Student: Our target is an acyl-CoA thioesterase from Betaproteobacteria. What chemical problem does its site pose?

Tutor: It presents a strand edge, whose backbone offers hydrogen bonds, beside a helical surface mixing aromatic and charged side chains. A binder has to fit both at once.

Student: Here is the target: MTDAQTGFESISGRHACEVQWGDCDPAGIIFYPTYFRWFDAATWAFFAAVGYGARRMRAEGLAMPLVSANCEFQRPAEQGDRCEVRSRIVRFGGKSFVVEHEVVREDGVVLARGSETRVWGKHIAGPGSPMKGQVIGEELKMLFQRRSG

And the starting minibinder: GFDFEDAKIRLSMKFPYRNKHGKPFELDVAAEVPAKHFSSEEFEEALELLQRKTREAMREADAVPS

Predicted complex (target, then binder):
């Protein structure tokens, strides 16, 4: 169920990140697995921006566990580089969704691209209890869309 | 549909590098860990494993740290 044929378009999340010394190798170049932490933070920020922040997620027993993620690198990043992770949900499955991410340095250069596959989950009996995937309803999907024009 | 009993968290990445002779290569590294709860701890385990495999792959390919 895509928005391309209905006059709706997907929205993008934006999450500011800066390369820290702790993220780098001794030469001051980002250690590439760091981007997976940035992707995770960006996805949570994106959901918070549409009304599903961490407090609400916890109160409603909701979760979005990561099943898989990938990253493909374009250019190295150095300590102190200011970046923005730009995110978009590119697919809703029945109980899962895919977020694509693009890491853009403040000068407009794309440094990396990747994606995350996550389950839309709910804890059966509250925090710490087992979790089940749940069907993604139209109401949630519409939060990630806006009317074109 | 989601089956948590045999579930895993999988992280994968590809990046370009050069060996000590300047020849370009692409590293393709992946890590999987069992996930019972898909917790922050299990995500961090997957990431730590990926980090370790990345360092090992770079050493084995005689790659310069990036």
């Amino acid at each position: 169920m895509t928005d391309a044929q209905t006059g709706f378009e997907s929205i993008s999340g934006r999450h500011a990140c800066e390369v820290q010394w702790g993220d780098c190798d001794p030469a001051g170049i980002i250690f590439y697995p760091t981007y997976f932490r940035w992707f995770d933070a960006a996805t949570w920020a994106f959901f918070a921006a549409v009304g599903y922040g961490a407090r609400r997620m916890r109160a409603e027993g909701l979760a979005m566990p990561l099943v898989s993620a990938n990253c493909e690198f374009q250019r190295p990043a150095e300590q102190g580089d200011r970046c923005e992770v730009r995110s978009r949900i590119v697919r809703f499955g029945g109980k899962s969704f895919v977020v694509e991410h693009e890491v853009v340095r403040e000068d407009g250069v794309v440094l990396a691209r990747g994606s995350e596959t996550r389950v839309w989950g709910k804890h059966i009996a509250g925090p710490g209890s087992p979790m089940k995937g749940q069907v993604i309803g139209e109401e949630l999907k519409m939060l990630f869309q806006r009317r074109s024009g | 549909g989601f089956d948590f009993e045999d579930a895993k968290i999988r992280l994968s990445m590809k990046f370009p590098y050069r060996n000590k002779h300047g020849k370009p290569f692409e590293l393709d590294v992946a890590a999987e860990v069992p996930a019972k709860h898909f917790s922050s701890e299990e995500f961090e385990e997957a990431l730590e494993l990926l980090q370790r495999k990345t360092r090992e792959a770079m050493r084995e390919a005689d790659a310069v740290p990036s």

How do they meet?

Tutor: Binder residues R10, S12 and K14 pair, backbone to backbone, with the target strand from V67 to F73, while the binder's helix covers target F31, P33, F36 and R37. Every structure and binding verdict here comes from prediction, not measurement.

Student: Suppose K8T and I9H enter the binder's strand, where both old residues graze target V67, and I9 also target L66. What happens to binding?

Tutor: It is predicted to weaken. H9 hydrogen-bonds to the backbone of target L66, but contacts shift elsewhere, with no clear culprit.

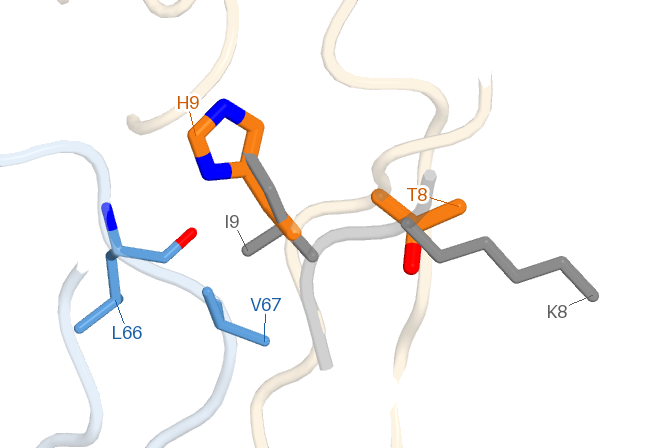
Binder mutations K8T and I9H by target L66 and V67, with old side chains gray, new ones orange and target residues blue. The close-ups each come from a single predicted structure, whose polar contacts are dashed; the text goes by what most predictions agree on, which may be fewer bonds.

Student: In the binder's helix, L47 touches target P33, F36 and R37, and Q51 touches target F31 and P33. Should I expect L47E with Q51E to change binding?

Tutor: Yes, much for the worse, by prediction. E47 forms a salt bridge with target R37 but leaves P33 and F36, and binder E44 loses its own bridge. Charge seems a poor substitute for leucine's packing.

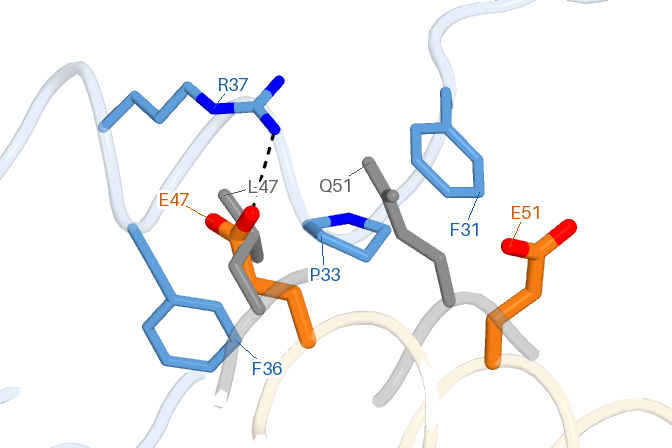
L47E and Q51E by target F31, P33, F36 and R37.

Student: Binder R55 rests on target F31, while binder P65 has no steady partner. Does R55L with P65N reduce the hold?

Tutor: No, the predicted hold is about the same. Leucine still meets F31, suggesting that this contact needs no charge.

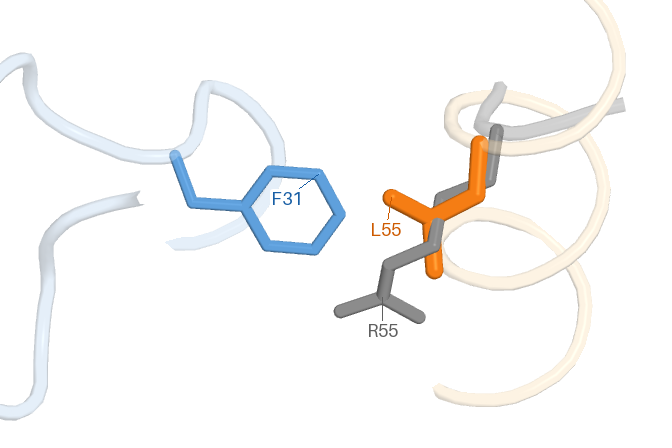
R55L by target F31.

Student: S12 pairs with target A69 and C71, and F15 contacts target Y32 and F73. Would one anticipate a drop in predicted binding from S12A with F15V?

Tutor: No, comparable binding is expected. Both keep those partners, which may explain it, though binder K14 loses its bond to target F73.

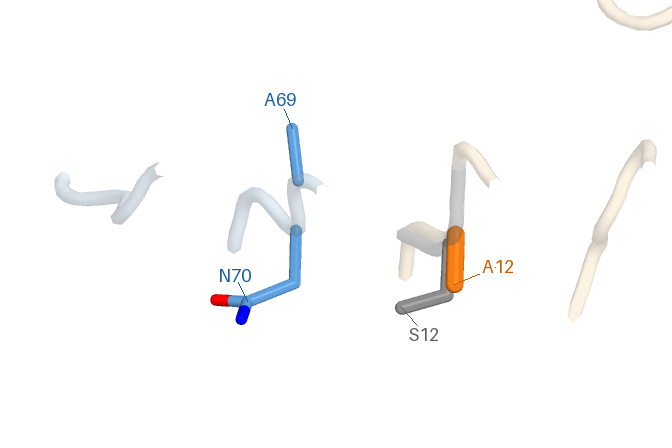
S12A by target A69 and N70.

Student: Binder F38 lies against target P65, L66 and V67, and L47 against target P33, F36 and R37. F38Y with L47W: good idea or bad?

Tutor: Bad; predicted binding drops sharply. Y38 keeps its neighbors, while W47 bonds to the backbone of target P33 but loses F36. Tryptophan may be too bulky there.

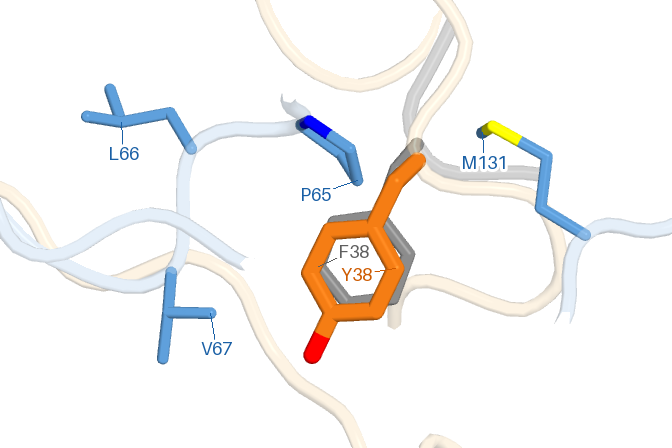
F38Y by target P65, L66, V67 and M131.

Student: Suppose we introduce S12L in the paired strand and E44Y, where glutamate bridges to target R37. What happens?

Tutor: Binding would be expected to weaken. L12 adds contact with target N70, but Y44 finds no steady partner. The missing salt bridge is a plausible cost, though either mutation could contribute.

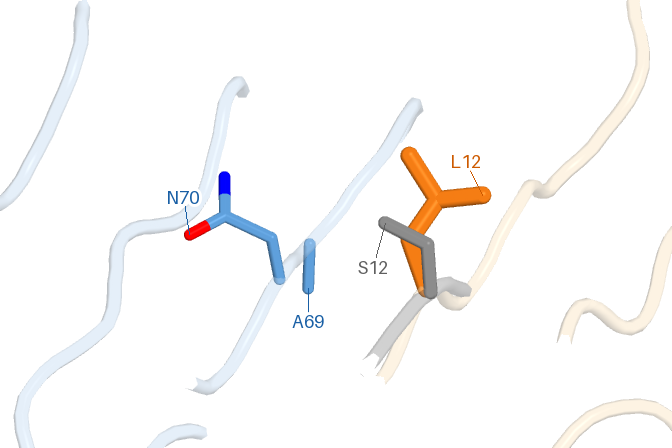
S12L by target A69 and N70.

Student: Should I expect F38G with Q51E to leave binding intact? F38 covers target P65 through V67, and Q51 meets target F31 and P33.

Tutor: Expect a large change for the better, making this the best design so far. E51 keeps both contacts and adds a salt bridge to target R37. G38 only brushes the target, while binder I9 and L11 settle onto target L66 and F36, respectively. Removing the ring may let the strand sit closer, but the two effects can't be separated.

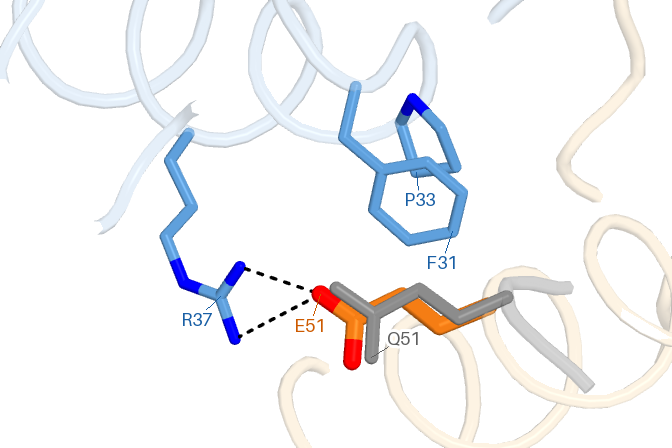
Q51E by target F31, P33 and R37.

Student: With both carried forward, does L11F with L50Q reduce the hold? Both leucines touch target F36, and L50 also target P33.

Tutor: Yes, the predicted hold is greatly reduced. F11 additionally reaches target L66 and A69, but binder positions 47 and 50 both lose target P33. Added bulk or polarity may unsettle this hydrophobic cluster.

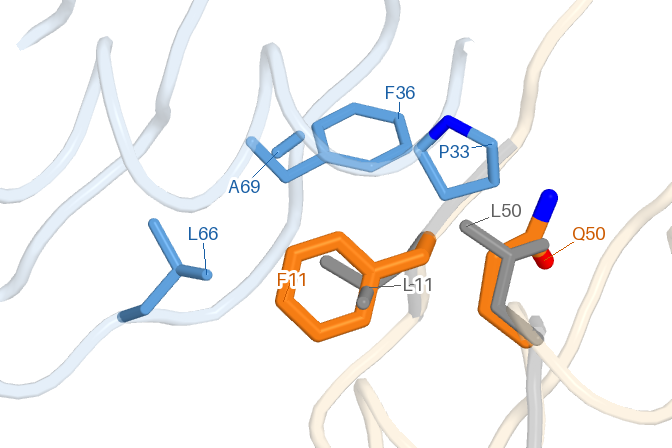
L11F and L50Q by target P33, F36, L66 and A69.

Student: S12 pairs with the target strand, and M58 skims target F31. Would S12L with M58W be expected to bind less well than the best design so far?

Tutor: Yes, predicted binding is far weaker. The pairing survives, but W58 has no steady contact, binder M13 loses target C71, and binder E26 nears target E72, where the like charges may repel.

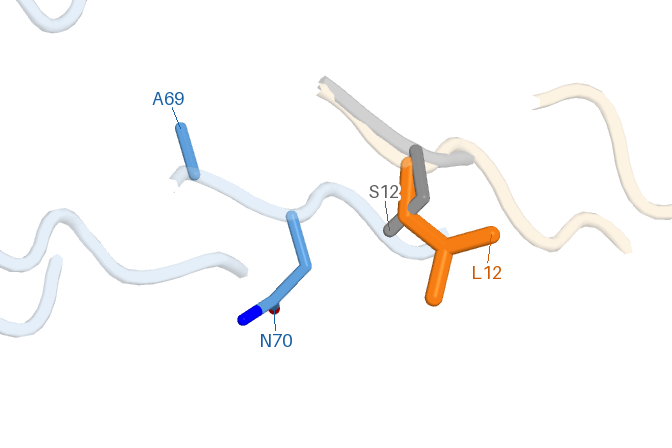
S12L by target A69 and N70.

Student: R10 pairs with target V67 and A69, and M13 nestles among target Y32, P33, F36 and C71. R10V with M13F: good idea or bad?

Tutor: Bad; modelled binding drops. V10 keeps the pairing, but F13 trades target P33 for Y35, and binder L11 loses target F36. A rigid ring may fit less well than flexible methionine.

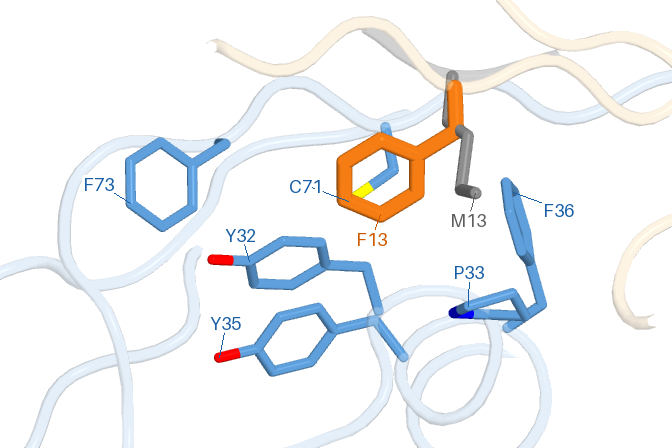
M13F by target Y32, P33, Y35, F36, C71 and F73.

Student: F2 touches target V119, and E51 bridges to target R37. Suppose F2D and E51H are introduced?

Tutor: Binding is predicted to weaken. D2 has no steady contact, and H51 retains target F31 and P33 without the bridge. Either loss could matter.

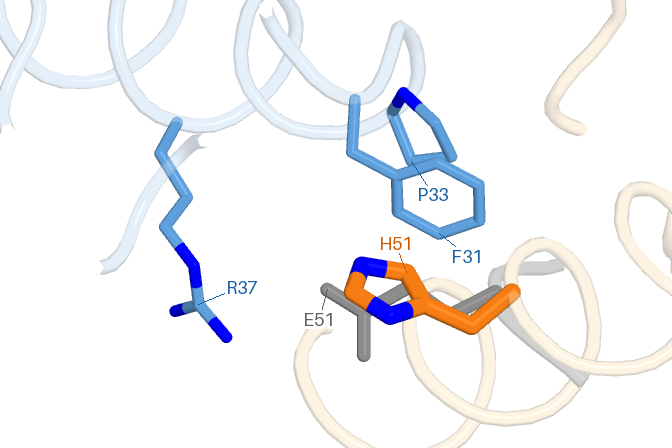
E51H by target F31, P33 and R37.

Student: D3 grazes target K132, and L47 sits on target P33, F36 and R37. Should I expect D3E with L47F to change binding?

Tutor: Yes, expect a steep decline. E3 makes no steady contact, binder positions 11, 43 and 47 all lose target F36, and E51's bridge breaks. The larger ring probably disturbs its neighbors.

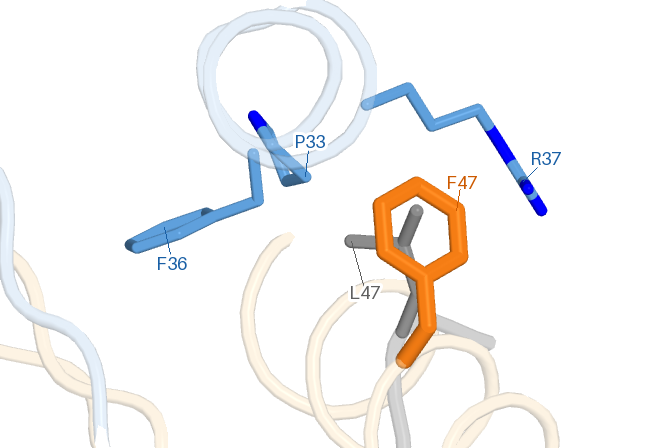
L47F by target P33, F36 and R37.

Student: F4 contacts target P65, V119 and M131, and R55 target F31. Does F4L with R55V loosen the hold?

Tutor: No, the computed hold barely changes. L4 keeps only target M131, and V55 stays on target F31, so smaller hydrophobic side chains apparently suffice.

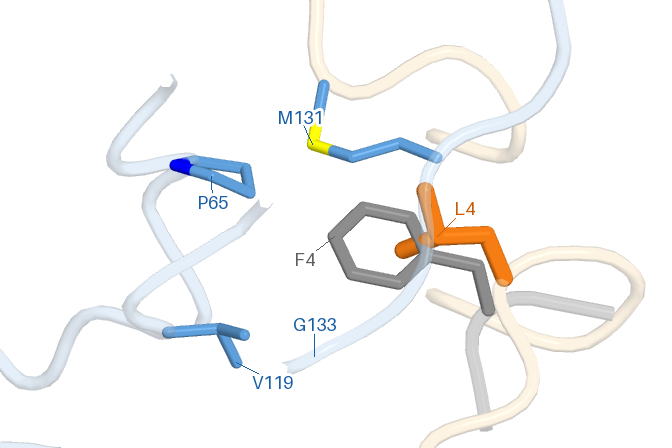
F4L by target P65, V119, M131 and G133.

Student: Would one anticipate a loss of predicted binding from F4W with L47Y, given those F4 contacts and L47's seat on target P33, F36 and R37?

Tutor: Yes, binding is expected to be much weaker. W4 and Y47 add hydrogen bonds to target M131 and R37, respectively, yet target F36 again loses binder positions 11, 43 and 47, and E51's bridge goes. The new bonds seemingly cannot compensate.

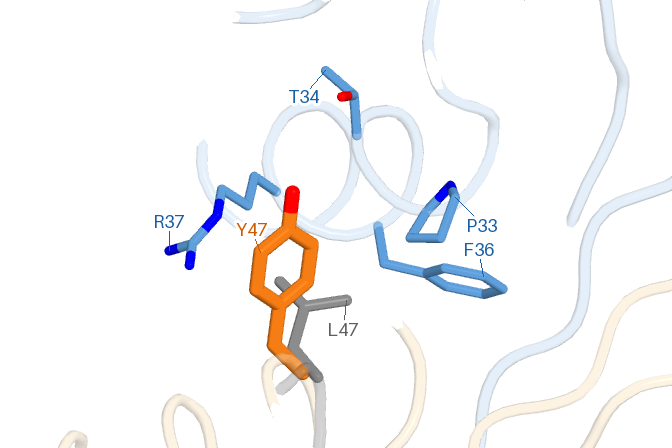
L47Y by target P33, T34, F36 and R37.

Student: R55 leans on target F31, and binder A57 has no steady partner. R55Q with A57K: good idea or bad?

Tutor: Neither, really; predicted binding holds steady. Q55 still meets F31 and K57 stays clear of the target, so presumably little is disturbed.

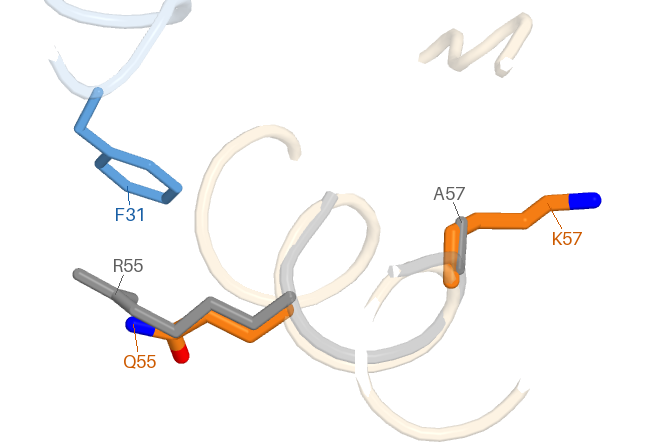
R55Q and A57K with target F31.

Student: F15 touches target Y32 and F73, and G38 skims target P65 and M131. What would F15L with G38Q do?

Tutor: Binding would be expected to weaken. L15 keeps both partners, and Q38 presses against target P65. Since valine seems tolerated at 15, I suspect the loss of glycine's smallness or flexibility.

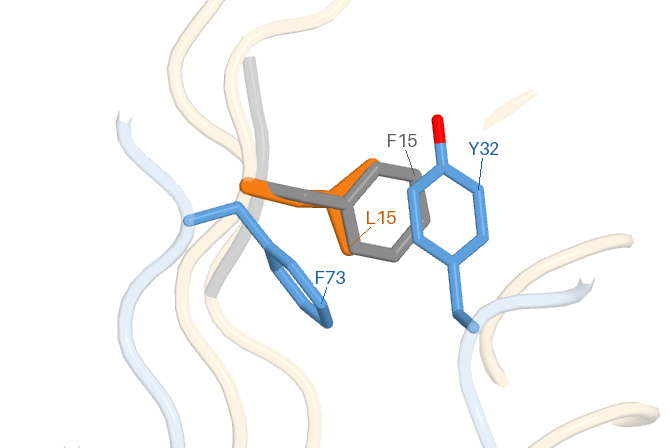
F15L by target Y32 and F73.

Student: Should I expect R10L with R55E to leave binding intact? R10 pairs with target V67 and A69, and R55 meets target F31.

Tutor: Expect it to stay intact. Both interactions persist, probably because neither backbone pairing nor packing on a ring requires arginine.

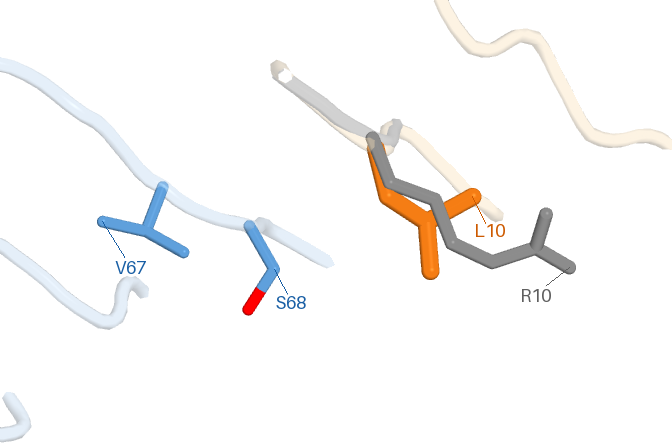
R10L by target V67 and S68.

Student: F2 rests on target V119, and K14 pairs with target C71 and F73. Does F2D with K14F reduce the hold?

Tutor: Yes, the predicted hold is reduced. F14 keeps the pairing and adds target E72, but D2 again loses contact. Aspartate likely suits that greasy spot poorly, though it is never tested alone.

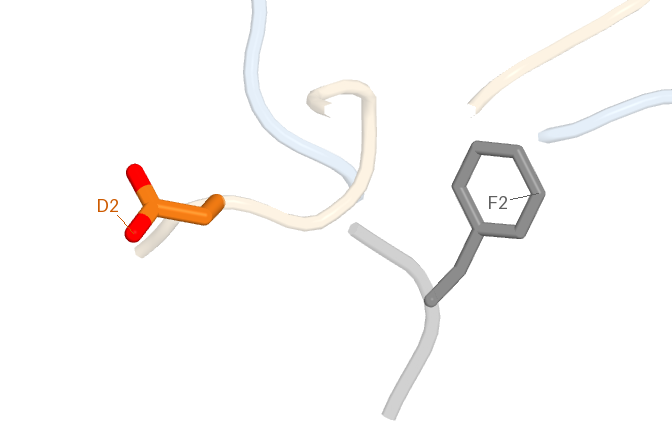
F2D, with the old binder laid onto the new pose and no target residue near enough to draw.

Student: Binder D6 has no steady contact, and R10 pairs with target V67 and A69. Would D6N with R10S be expected to bind less well than the best design so far?

Tutor: No, binding is predicted to improve, and both mutations are kept. N6 still has no steady partner and S10 makes the same backbone bonds, so the contacts don't explain the gain.

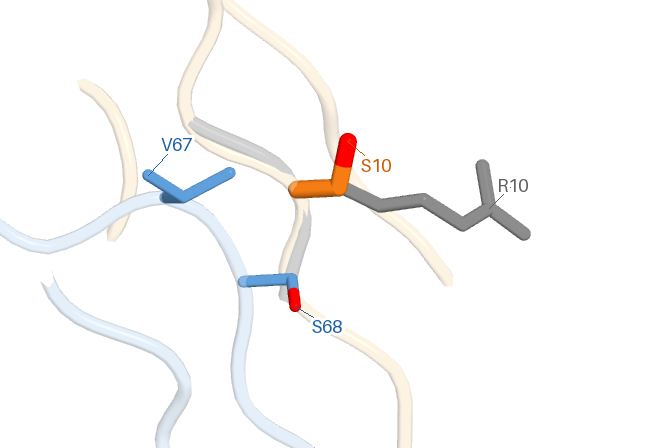
R10S by target V67 and S68.

Student: Which design is best overall?

Tutor: The one carrying D6N, R10S, F38G and Q51E. It is predicted to bind far better than the start, with a confidently modelled interface: GFDFENAKISLSMKFPYRNKHGKPFELDVAAEVPAKHGSSEEFEEALELLERKTREAMREADAVPS

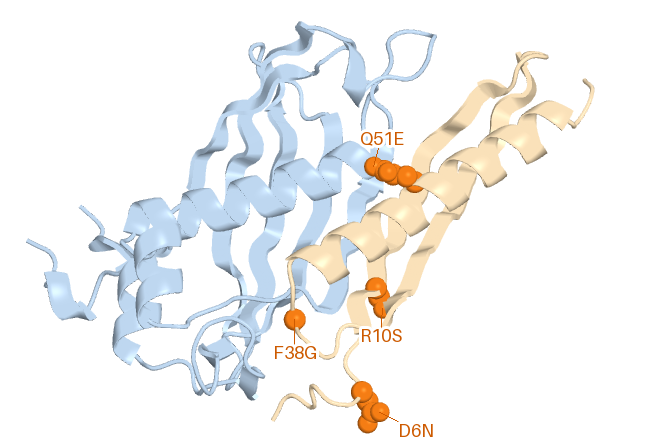
The final complex, with the target pale blue, the binder pale orange and side chains that differ from the start as orange spheres.

Student: So what does this target want from a binder?

Tutor: The predictions favor a strand pairing through binder positions 10, 12 and 14 with target V67, A69 and C71, beside a nonaromatic hydrophobic cluster of binder L11, M13, L47 and L50 around target F36. Leucine at 47 has the strongest support: every variant with glutamate or an aromatic there loses that position's F36 contact and fares far worse.

They also favor binder glutamates at 44 and 51 facing target R37, glycine at 38, a small residue at 12, and hydrophobic side chains at 2, 4 and 15. N6 and S10 help as a pair, while position 55 tolerates varied chemistry. Because the mutations come in pairs, these preferences are inferences, but they argue against aspartate at 2, giving up the salt bridges, and putting rings or polar groups into the cluster around target F36.